# Fitting a minibinder to UPF0178 protein NIES30_05630

A phenylalanine projects from a helix of the bacterial UPF0178 protein NIES30_05630, amid methionine, leucine and glutamate side chains and near a glycine-rich loop. A 64-residue minibinder lays two helices against this site. All structures and binding outcomes here are computed, not measured.

Target sequence: MQIWVDADACPNVIKEILFRAAKRVEMKTTLVANQELQIPGSPYIDAVLVRSGLDVADSYIVQHLQSGDLVITADIPLAAEAIEKGAYALNPRGEFYDRGNIRERLSMRNFLTELRSGGVETGGPPPFSQRDTAAFANQLDRFLTKHKK

Starting binder: HNPPGMKWTPRELRIRIAHIMRLMRELVAEYRANGGRLSPSLALKFRLAENAYYDFRRQLAAYQ

The two are predicted to dock like this:
């Protein structure tokens, strides 16, 4: 098992949580981004710089993803691909994607995309907050405790 | 039993989310039937449904 991070839209506070967790449980963690990342020196933490472009980081993660891996992403299509490959997907707000919710989340995302393309203003999710940070840390810790070998 | 401070069970939250998804399908169908035009009434319904969806999703996530 290893952790894949879609790091382009990942808040810095969430990356710091991931760095601490990777060292603590000695779990390989690979951050994928189209911009240079500052990461701590660790045998457990790596970064992959990919070319700029929509979906380039997503494609890299899907290409290397294995069953049982954990993907950190806010991108619902990437989460859906991960779930289909037998991986786990967790967003930066501390919510797991799963087989039971992924279709509904895709449908809502598609509804909102259609409305926006027609000029409808949608409210979007609430602003990212300290509550989201705490939820993410708690959910990641529970997951790693349950799945650590 | 609900954890302290939790109003709804996971089952109740999933039922509410399913209702919101049905409502969204109906609203989108109405939107399409109107030629992609959005009345103030329909716009309000979309906004309320979206807000409720995010709220129920957040509450359900607390059980994970």

Each trial makes one swap in the parent, the best design so far. Residues numbered up to 64 are the binder's, and higher numbers are the target's.

## p.Arg57Pro

Arg57, in the binder's second helix, forms salt bridges with target Glu95 and Glu104, close to the like-charged Arg105. What does proline do here?

Predicted affinity falls sharply, and no reliable pose emerges. Proline cannot pair with the glutamates and probably disrupts the helix too.

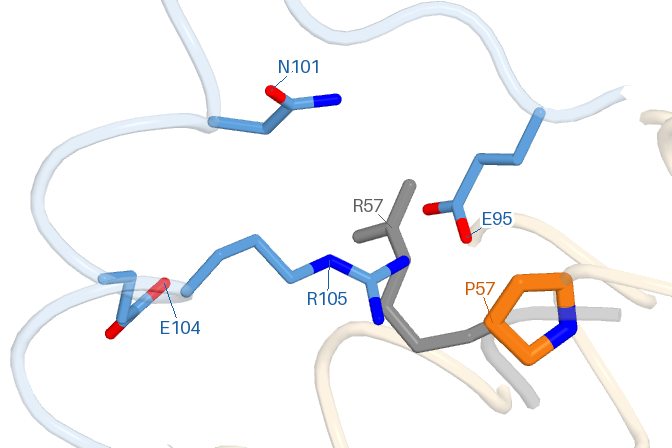
Close-up of p.Arg57Pro, with the old side chain gray, the new one orange, and target Glu95, Asn101, Glu104 and Arg105 blue. Here and below, any dashes link polar atoms that lie close in one sampled model; the description keeps to bonds found in a majority of the models.

## p.Met24Tyr

Met24, in the first helix, rests against target Met108 and Phe111. How does tyrosine fare?

The predicted loss is large, and the binder's placement becomes uncertain. A rigid ring may not fit where flexible methionine does.

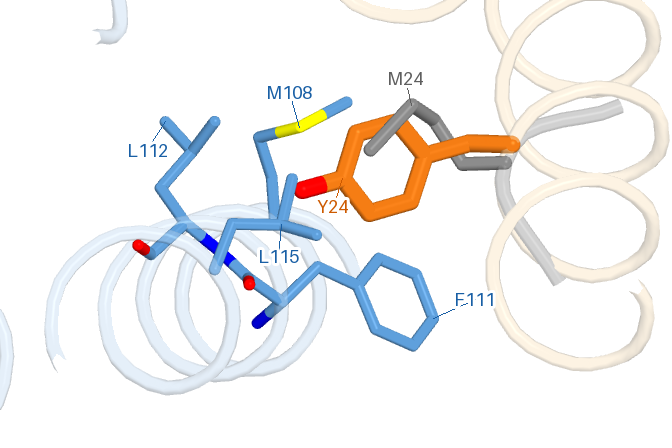
p.Met24Tyr, overlaid on the parent's pose, with target Met108, Phe111, Leu112 and Leu115.

## p.Tyr54Leu

Tyr54, in the second helix, lies along target Gly124, Pro125 and Pro126. What happens with leucine?

Predicted affinity falls. Leucine only grazes those residues, suggesting that a flat ring covers this glycine and proline surface better than a branched chain.

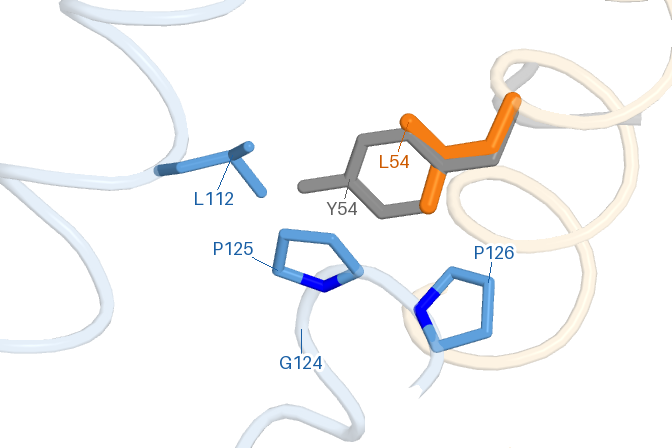
p.Tyr54Leu beside target Leu112, Gly124, Pro125 and Pro126.

## p.Met24Ser

What if Met24, against target Met108 and Phe111, becomes serine?

A large predicted loss follows. Serine touches Phe111 but not Met108, and binder Tyr31 loses target Val120. A short polar group probably leaves this hydrophobic patch poorly filled.

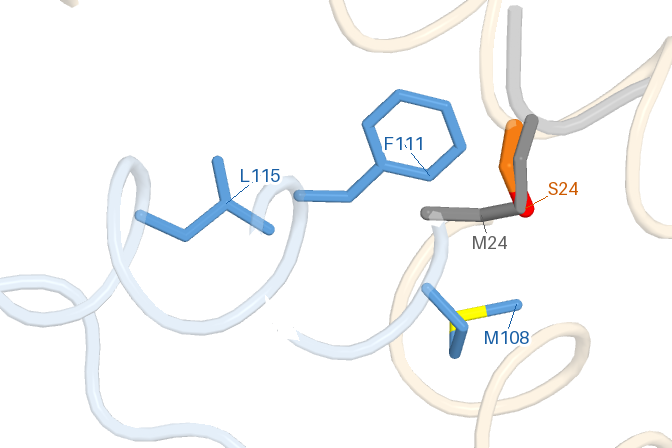
p.Met24Ser with target Met108, Phe111 and Leu115.

## p.Glu50Gly

Glu50, in the second helix, contacts target Leu112 and Gly123 and hydrogen-bonds to the backbone of Gly123 and Gly124. What does removing its side chain do?

Predicted affinity drops steeply. Glycine merely brushes Thr122 and Gly123. New contacts from binder Asn51, Tyr54 and Arg58 do not compensate, probably because glycine leaves a gap beside Leu112 and loosens the helix.

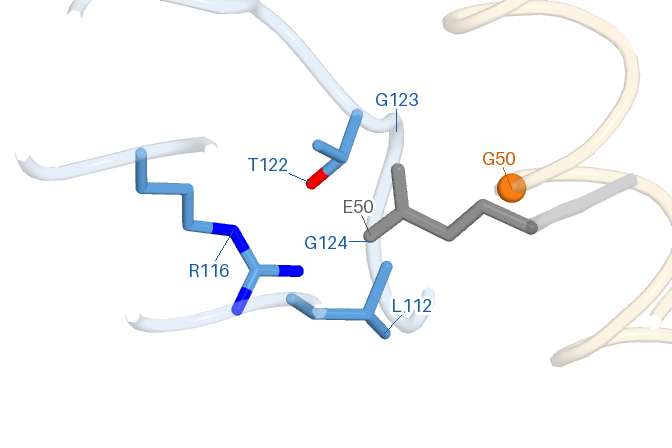
p.Glu50Gly among target Leu112, Arg116, Thr122, Gly123 and Gly124.

## p.Phe46Thr

Phe46, in the second helix, leans on target Leu115. How does threonine compare?

This is a predicted gain, and the variant becomes the parent. Threonine still touches Leu115, which binder Val28 now reaches too. Binder Tyr31 gives up Val120 but contacts Glu114 and hydrogen-bonds to the Gly118 backbone. The smaller residue may let the first helix settle closer.

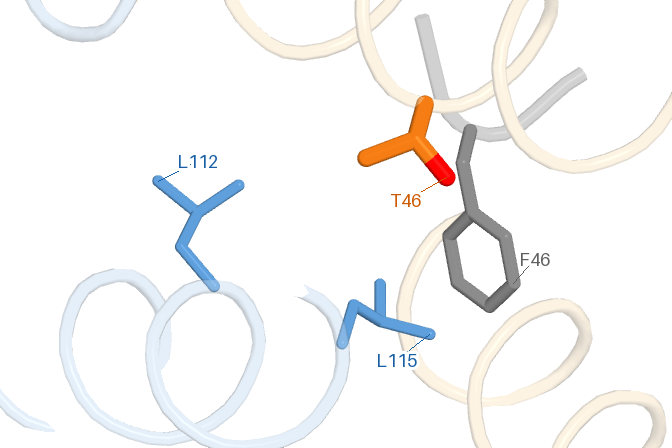
p.Phe46Thr next to target Leu112 and Leu115.

## p.Arg32Tyr

Arg32, in the first helix, makes a salt bridge with target Glu114. What follows from putting tyrosine there?

Predicted affinity falls heavily, with no dependable pose. The missing charge pair is a plausible cause, though the added ring could also interfere.

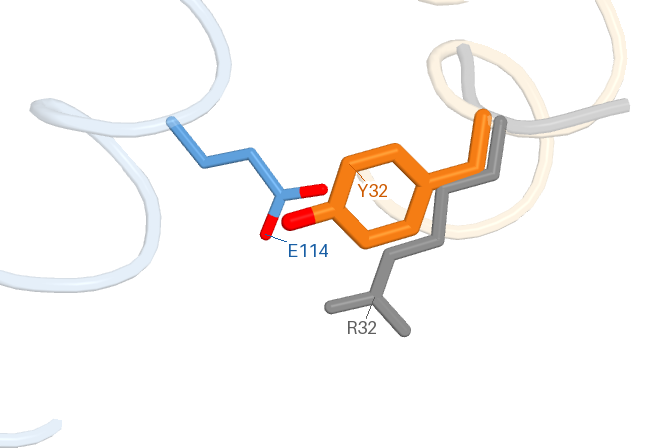
p.Arg32Tyr, overlaid on the parent's pose, with target Glu114.

## p.Tyr53Gln

Tyr53, in the second helix, hydrogen-bonds to target Glu104 and presses against both it and Met108. How does glutamine do?

The result is a large predicted loss. The binder adopts another pose, where Gln53 has no lasting target contact. Glutamine can form hydrogen bonds, so tyrosine's reach and ring surface probably matter.

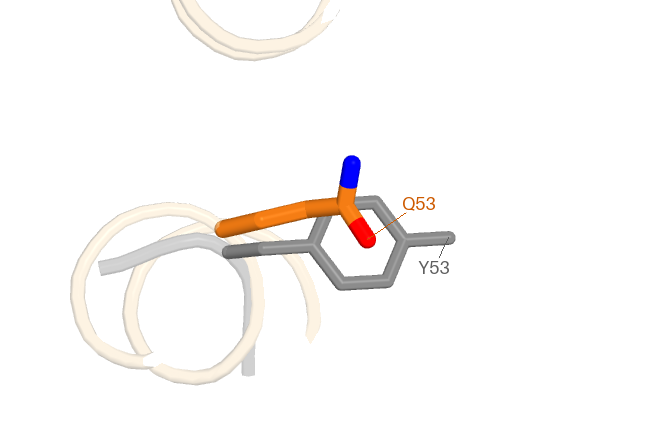
p.Tyr53Gln, with the parent overlaid on the variant's pose.

## p.Met24Leu

In the current parent, Met24 touches target Met108, Phe111 and Leu112. What does leucine change?

Predicted affinity falls sharply. Leucine keeps Met108 and Phe111 but misses Leu112, a small change for so large an effect. Taken with tyrosine and serine, this suggests that the position needs methionine's long, unbranched shape, beyond simple hydrophobicity.

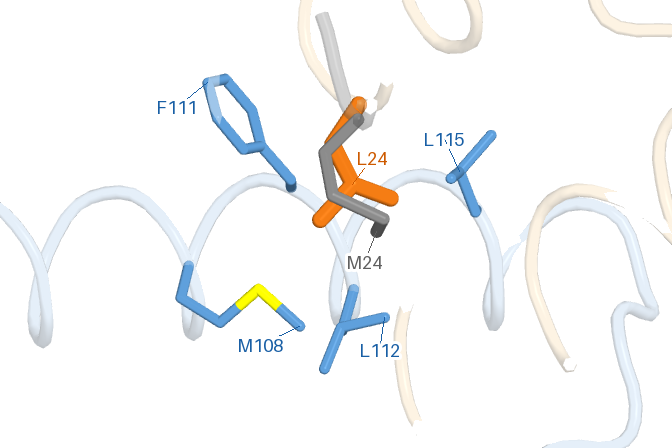
p.Met24Leu against target Met108, Phe111, Leu112 and Leu115.

## p.Arg25Gln

Arg25, in the first helix, lies against target Phe111. What is the effect of glutamine?

Predicted affinity holds about level, and the parent stays. Glutamine also rests on Phe111, so the positive charge appears dispensable.

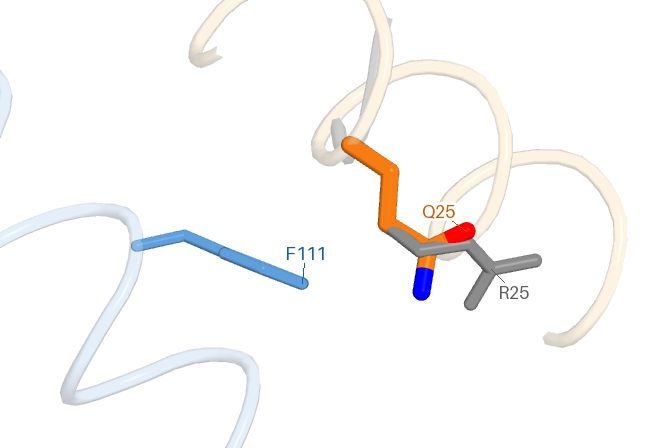
p.Arg25Gln beside target Phe111.

## p.Tyr31Arg

Tyr31, in the first helix, contacts target Glu114, Leu115 and Gly118, with hydrogen bonds to Ser117 and the backbone of Glu114 and Gly118. How does arginine fare?

It brings a large predicted loss. The pose changes, and Arg31 finds no consistent partner. Tyrosine's firm ring and well-placed hydroxyl probably suit the end of the target helix better than a flexible, charged chain.

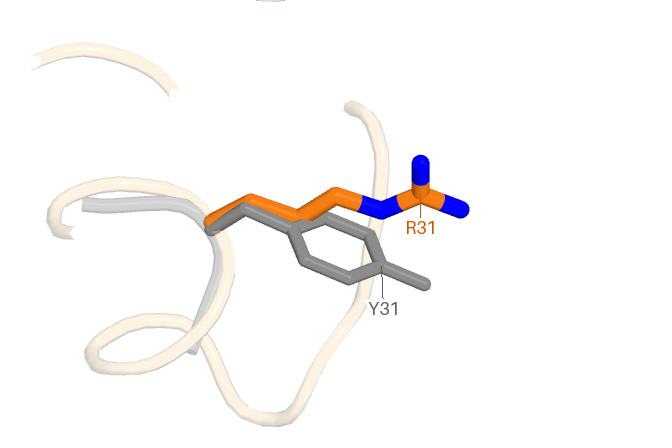
p.Tyr31Arg, with the parent overlaid on the variant's pose.

## p.Tyr54Val

What happens when Tyr54, along target Gly124, Pro125 and Pro126, becomes valine?

Predicted affinity declines. Valine reaches only Pro126, while binder Arg47 gains target Thr122 and binder Gln64 loses its packing on Phe96. Like leucine, valine seems to cover too little of the loop.

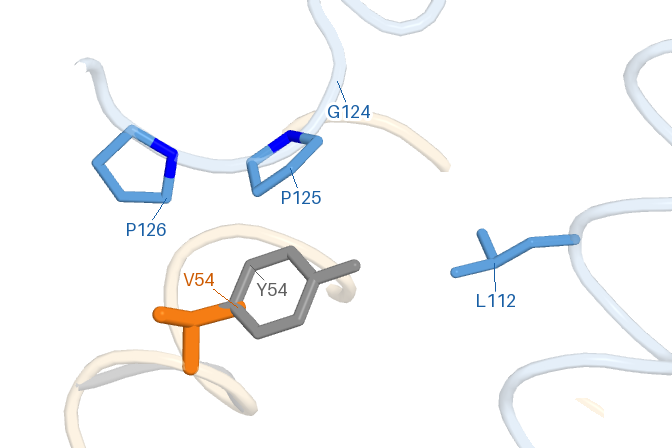
p.Tyr54Val with target Leu112, Gly124, Pro125 and Pro126.

## p.Met21Leu

Met21, in the first helix, spans target Glu104, Ser107, Met108 and Phe111. What does leucine do here?

Predicted affinity scarcely moves, so the parent is kept. Leucine retains all but Ser107, and binder Gln64 no longer rests on Phe96. This position seems less particular about shape than position 24.

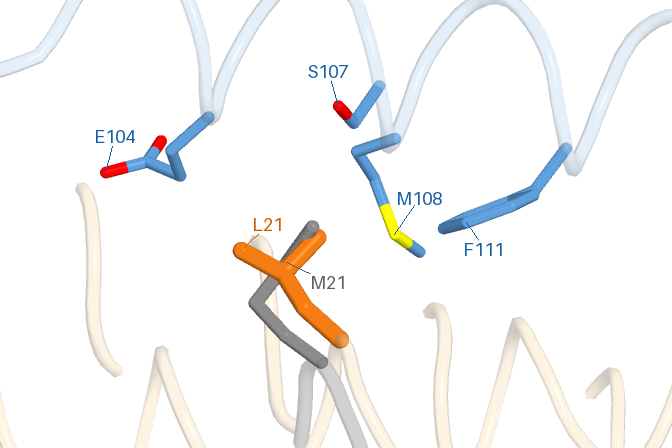
p.Met21Leu facing target Glu104, Ser107, Met108 and Phe111.

## p.Arg25Lys

How does lysine compare with Arg25, which lies on target Phe111?

There is no clear predicted gain or loss, and the parent remains. Lysine only skims Phe111, so this particular contact probably contributes little.

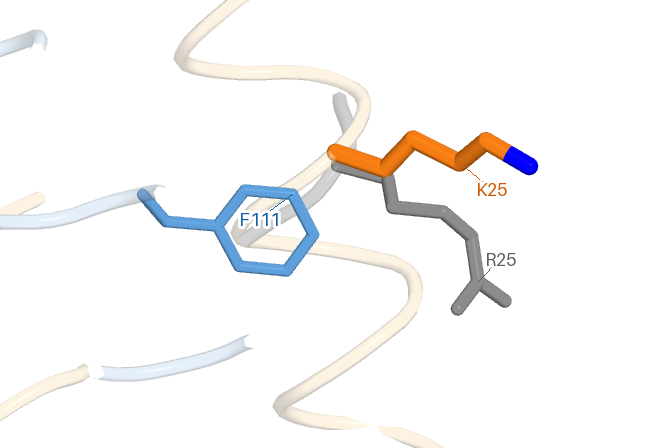
p.Arg25Lys beside target Phe111.

## p.Thr46Trp

Binder Thr46 touches target Leu115. What happens with tryptophan?

Predicted affinity falls a long way. Tryptophan reaches both Phe111 and Leu115, but binder Val28 loses Leu115, and Tyr31 loses its packing and hydrogen bond with Gly118. As with the original phenylalanine, bulk here seems to hold the first helix away.

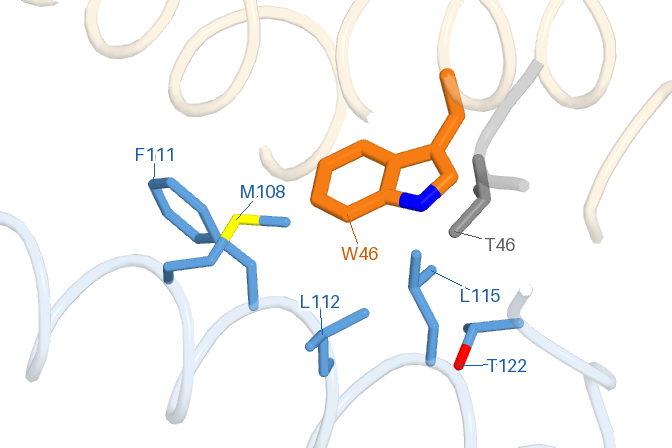
p.Thr46Trp among target Met108, Phe111, Leu112, Leu115 and Thr122.

## p.Glu50Ile

Glu50 now contacts target Leu112 and Gly124 and forms a salt bridge with Arg116. What does isoleucine bring?

Predicted affinity rises, making this the new parent. Isoleucine sits against Leu112 and Thr122. Binder Tyr31 regains Val120, Arg47 meets Thr122, and Tyr54 reaches Leu112. These gains apparently outweigh losing the Arg116 salt bridge, Thr46's contact with Leu115 and Arg57's pairing with Glu104. Considering glycine too, the position seems to reward nonpolar filling more than charge.

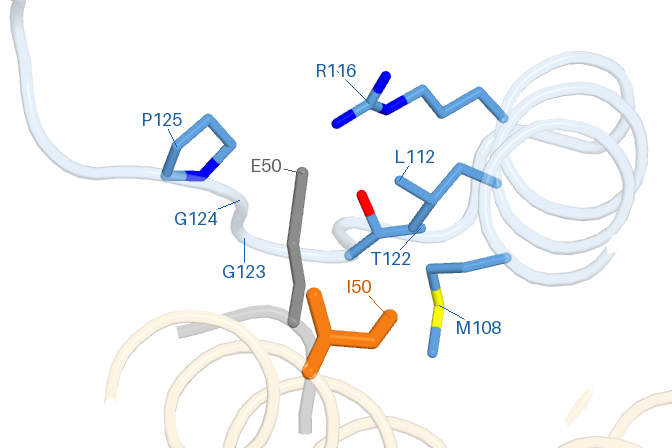
p.Glu50Ile with target Met108, Leu112, Arg116 and the loop from Thr122 to Pro125.

## p.Val28Tyr

Val28, in the first helix, sits against target Phe111 and Leu115. How does tyrosine do?

The predicted loss is large. Tyrosine leaves both residues to contact and hydrogen-bond with Glu114, while binder Tyr31 loses its backbone hydrogen bonds to Glu114 and Gly118. The ring probably crowds a space suited to valine and displaces its neighbor.

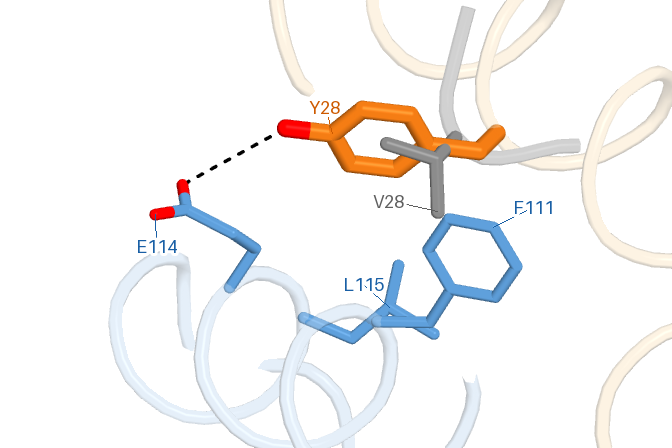
p.Val28Tyr near target Phe111, Glu114 and Leu115.

## p.Asn51Tyr

Asn51, in the second helix, lightly brushes target Gly123 and Gly124. What difference does tyrosine make?

Predicted affinity is essentially unchanged, and the parent stands. Tyrosine makes no persistent target contact, suggesting that this position lies outside the working interface.

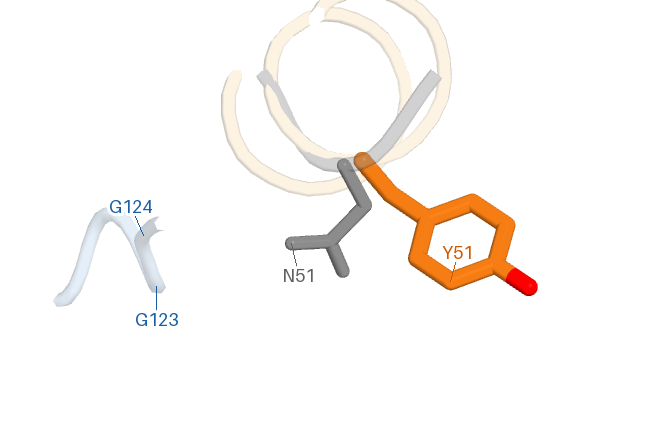
p.Asn51Tyr near target Gly123 and Gly124.

## The resulting design

The overall best carries p.Phe46Thr and p.Glu50Ile. Its predicted affinity is far above that of the start, and its interface is modelled with confidence.

Final binder: HNPPGMKWTPRELRIRIAHIMRLMRELVAEYRANGGRLSPSLALKTRLAINAYYDFRRQLAAYQ

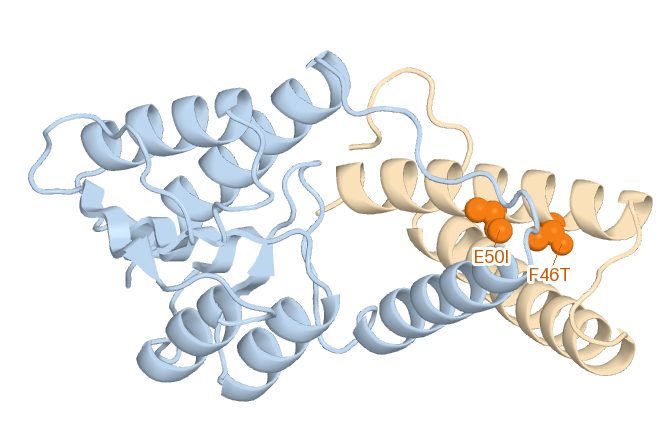
The whole final complex, with the target pale blue, the binder pale orange and the side chains that differ from the start as orange spheres.

## What this target wants from a binder

The predictions favor a closely fitted hydrophobic core over target Met108, Phe111, Leu112 and Leu115. On the binder, that means flexible methionine at 24, compact valine at 28, a small residue such as threonine at 46, and nonpolar isoleucine at 50.

Around that core they favor tyrosines: Tyr31 bonding to the backbone of target Glu114 and Gly118, Tyr53 meeting Glu104 and Met108, and Tyr54 covering the loop at Gly124 and Pro125. Arg32 and Arg57 supply positive charge opposite target Glu114 and Glu95, although neither trial separates charge from shape. Binder positions 21, 25 and 51 tolerate the swaps tried.

The predictions argue against bulky rings at 24, 28 and 46, shorter side chains at 24, glycine at 50, proline at 57, and trading the interface tyrosines for nonaromatic residues. A new contact is expected to be a poor bargain when it pulls a well-seated neighbor off the target.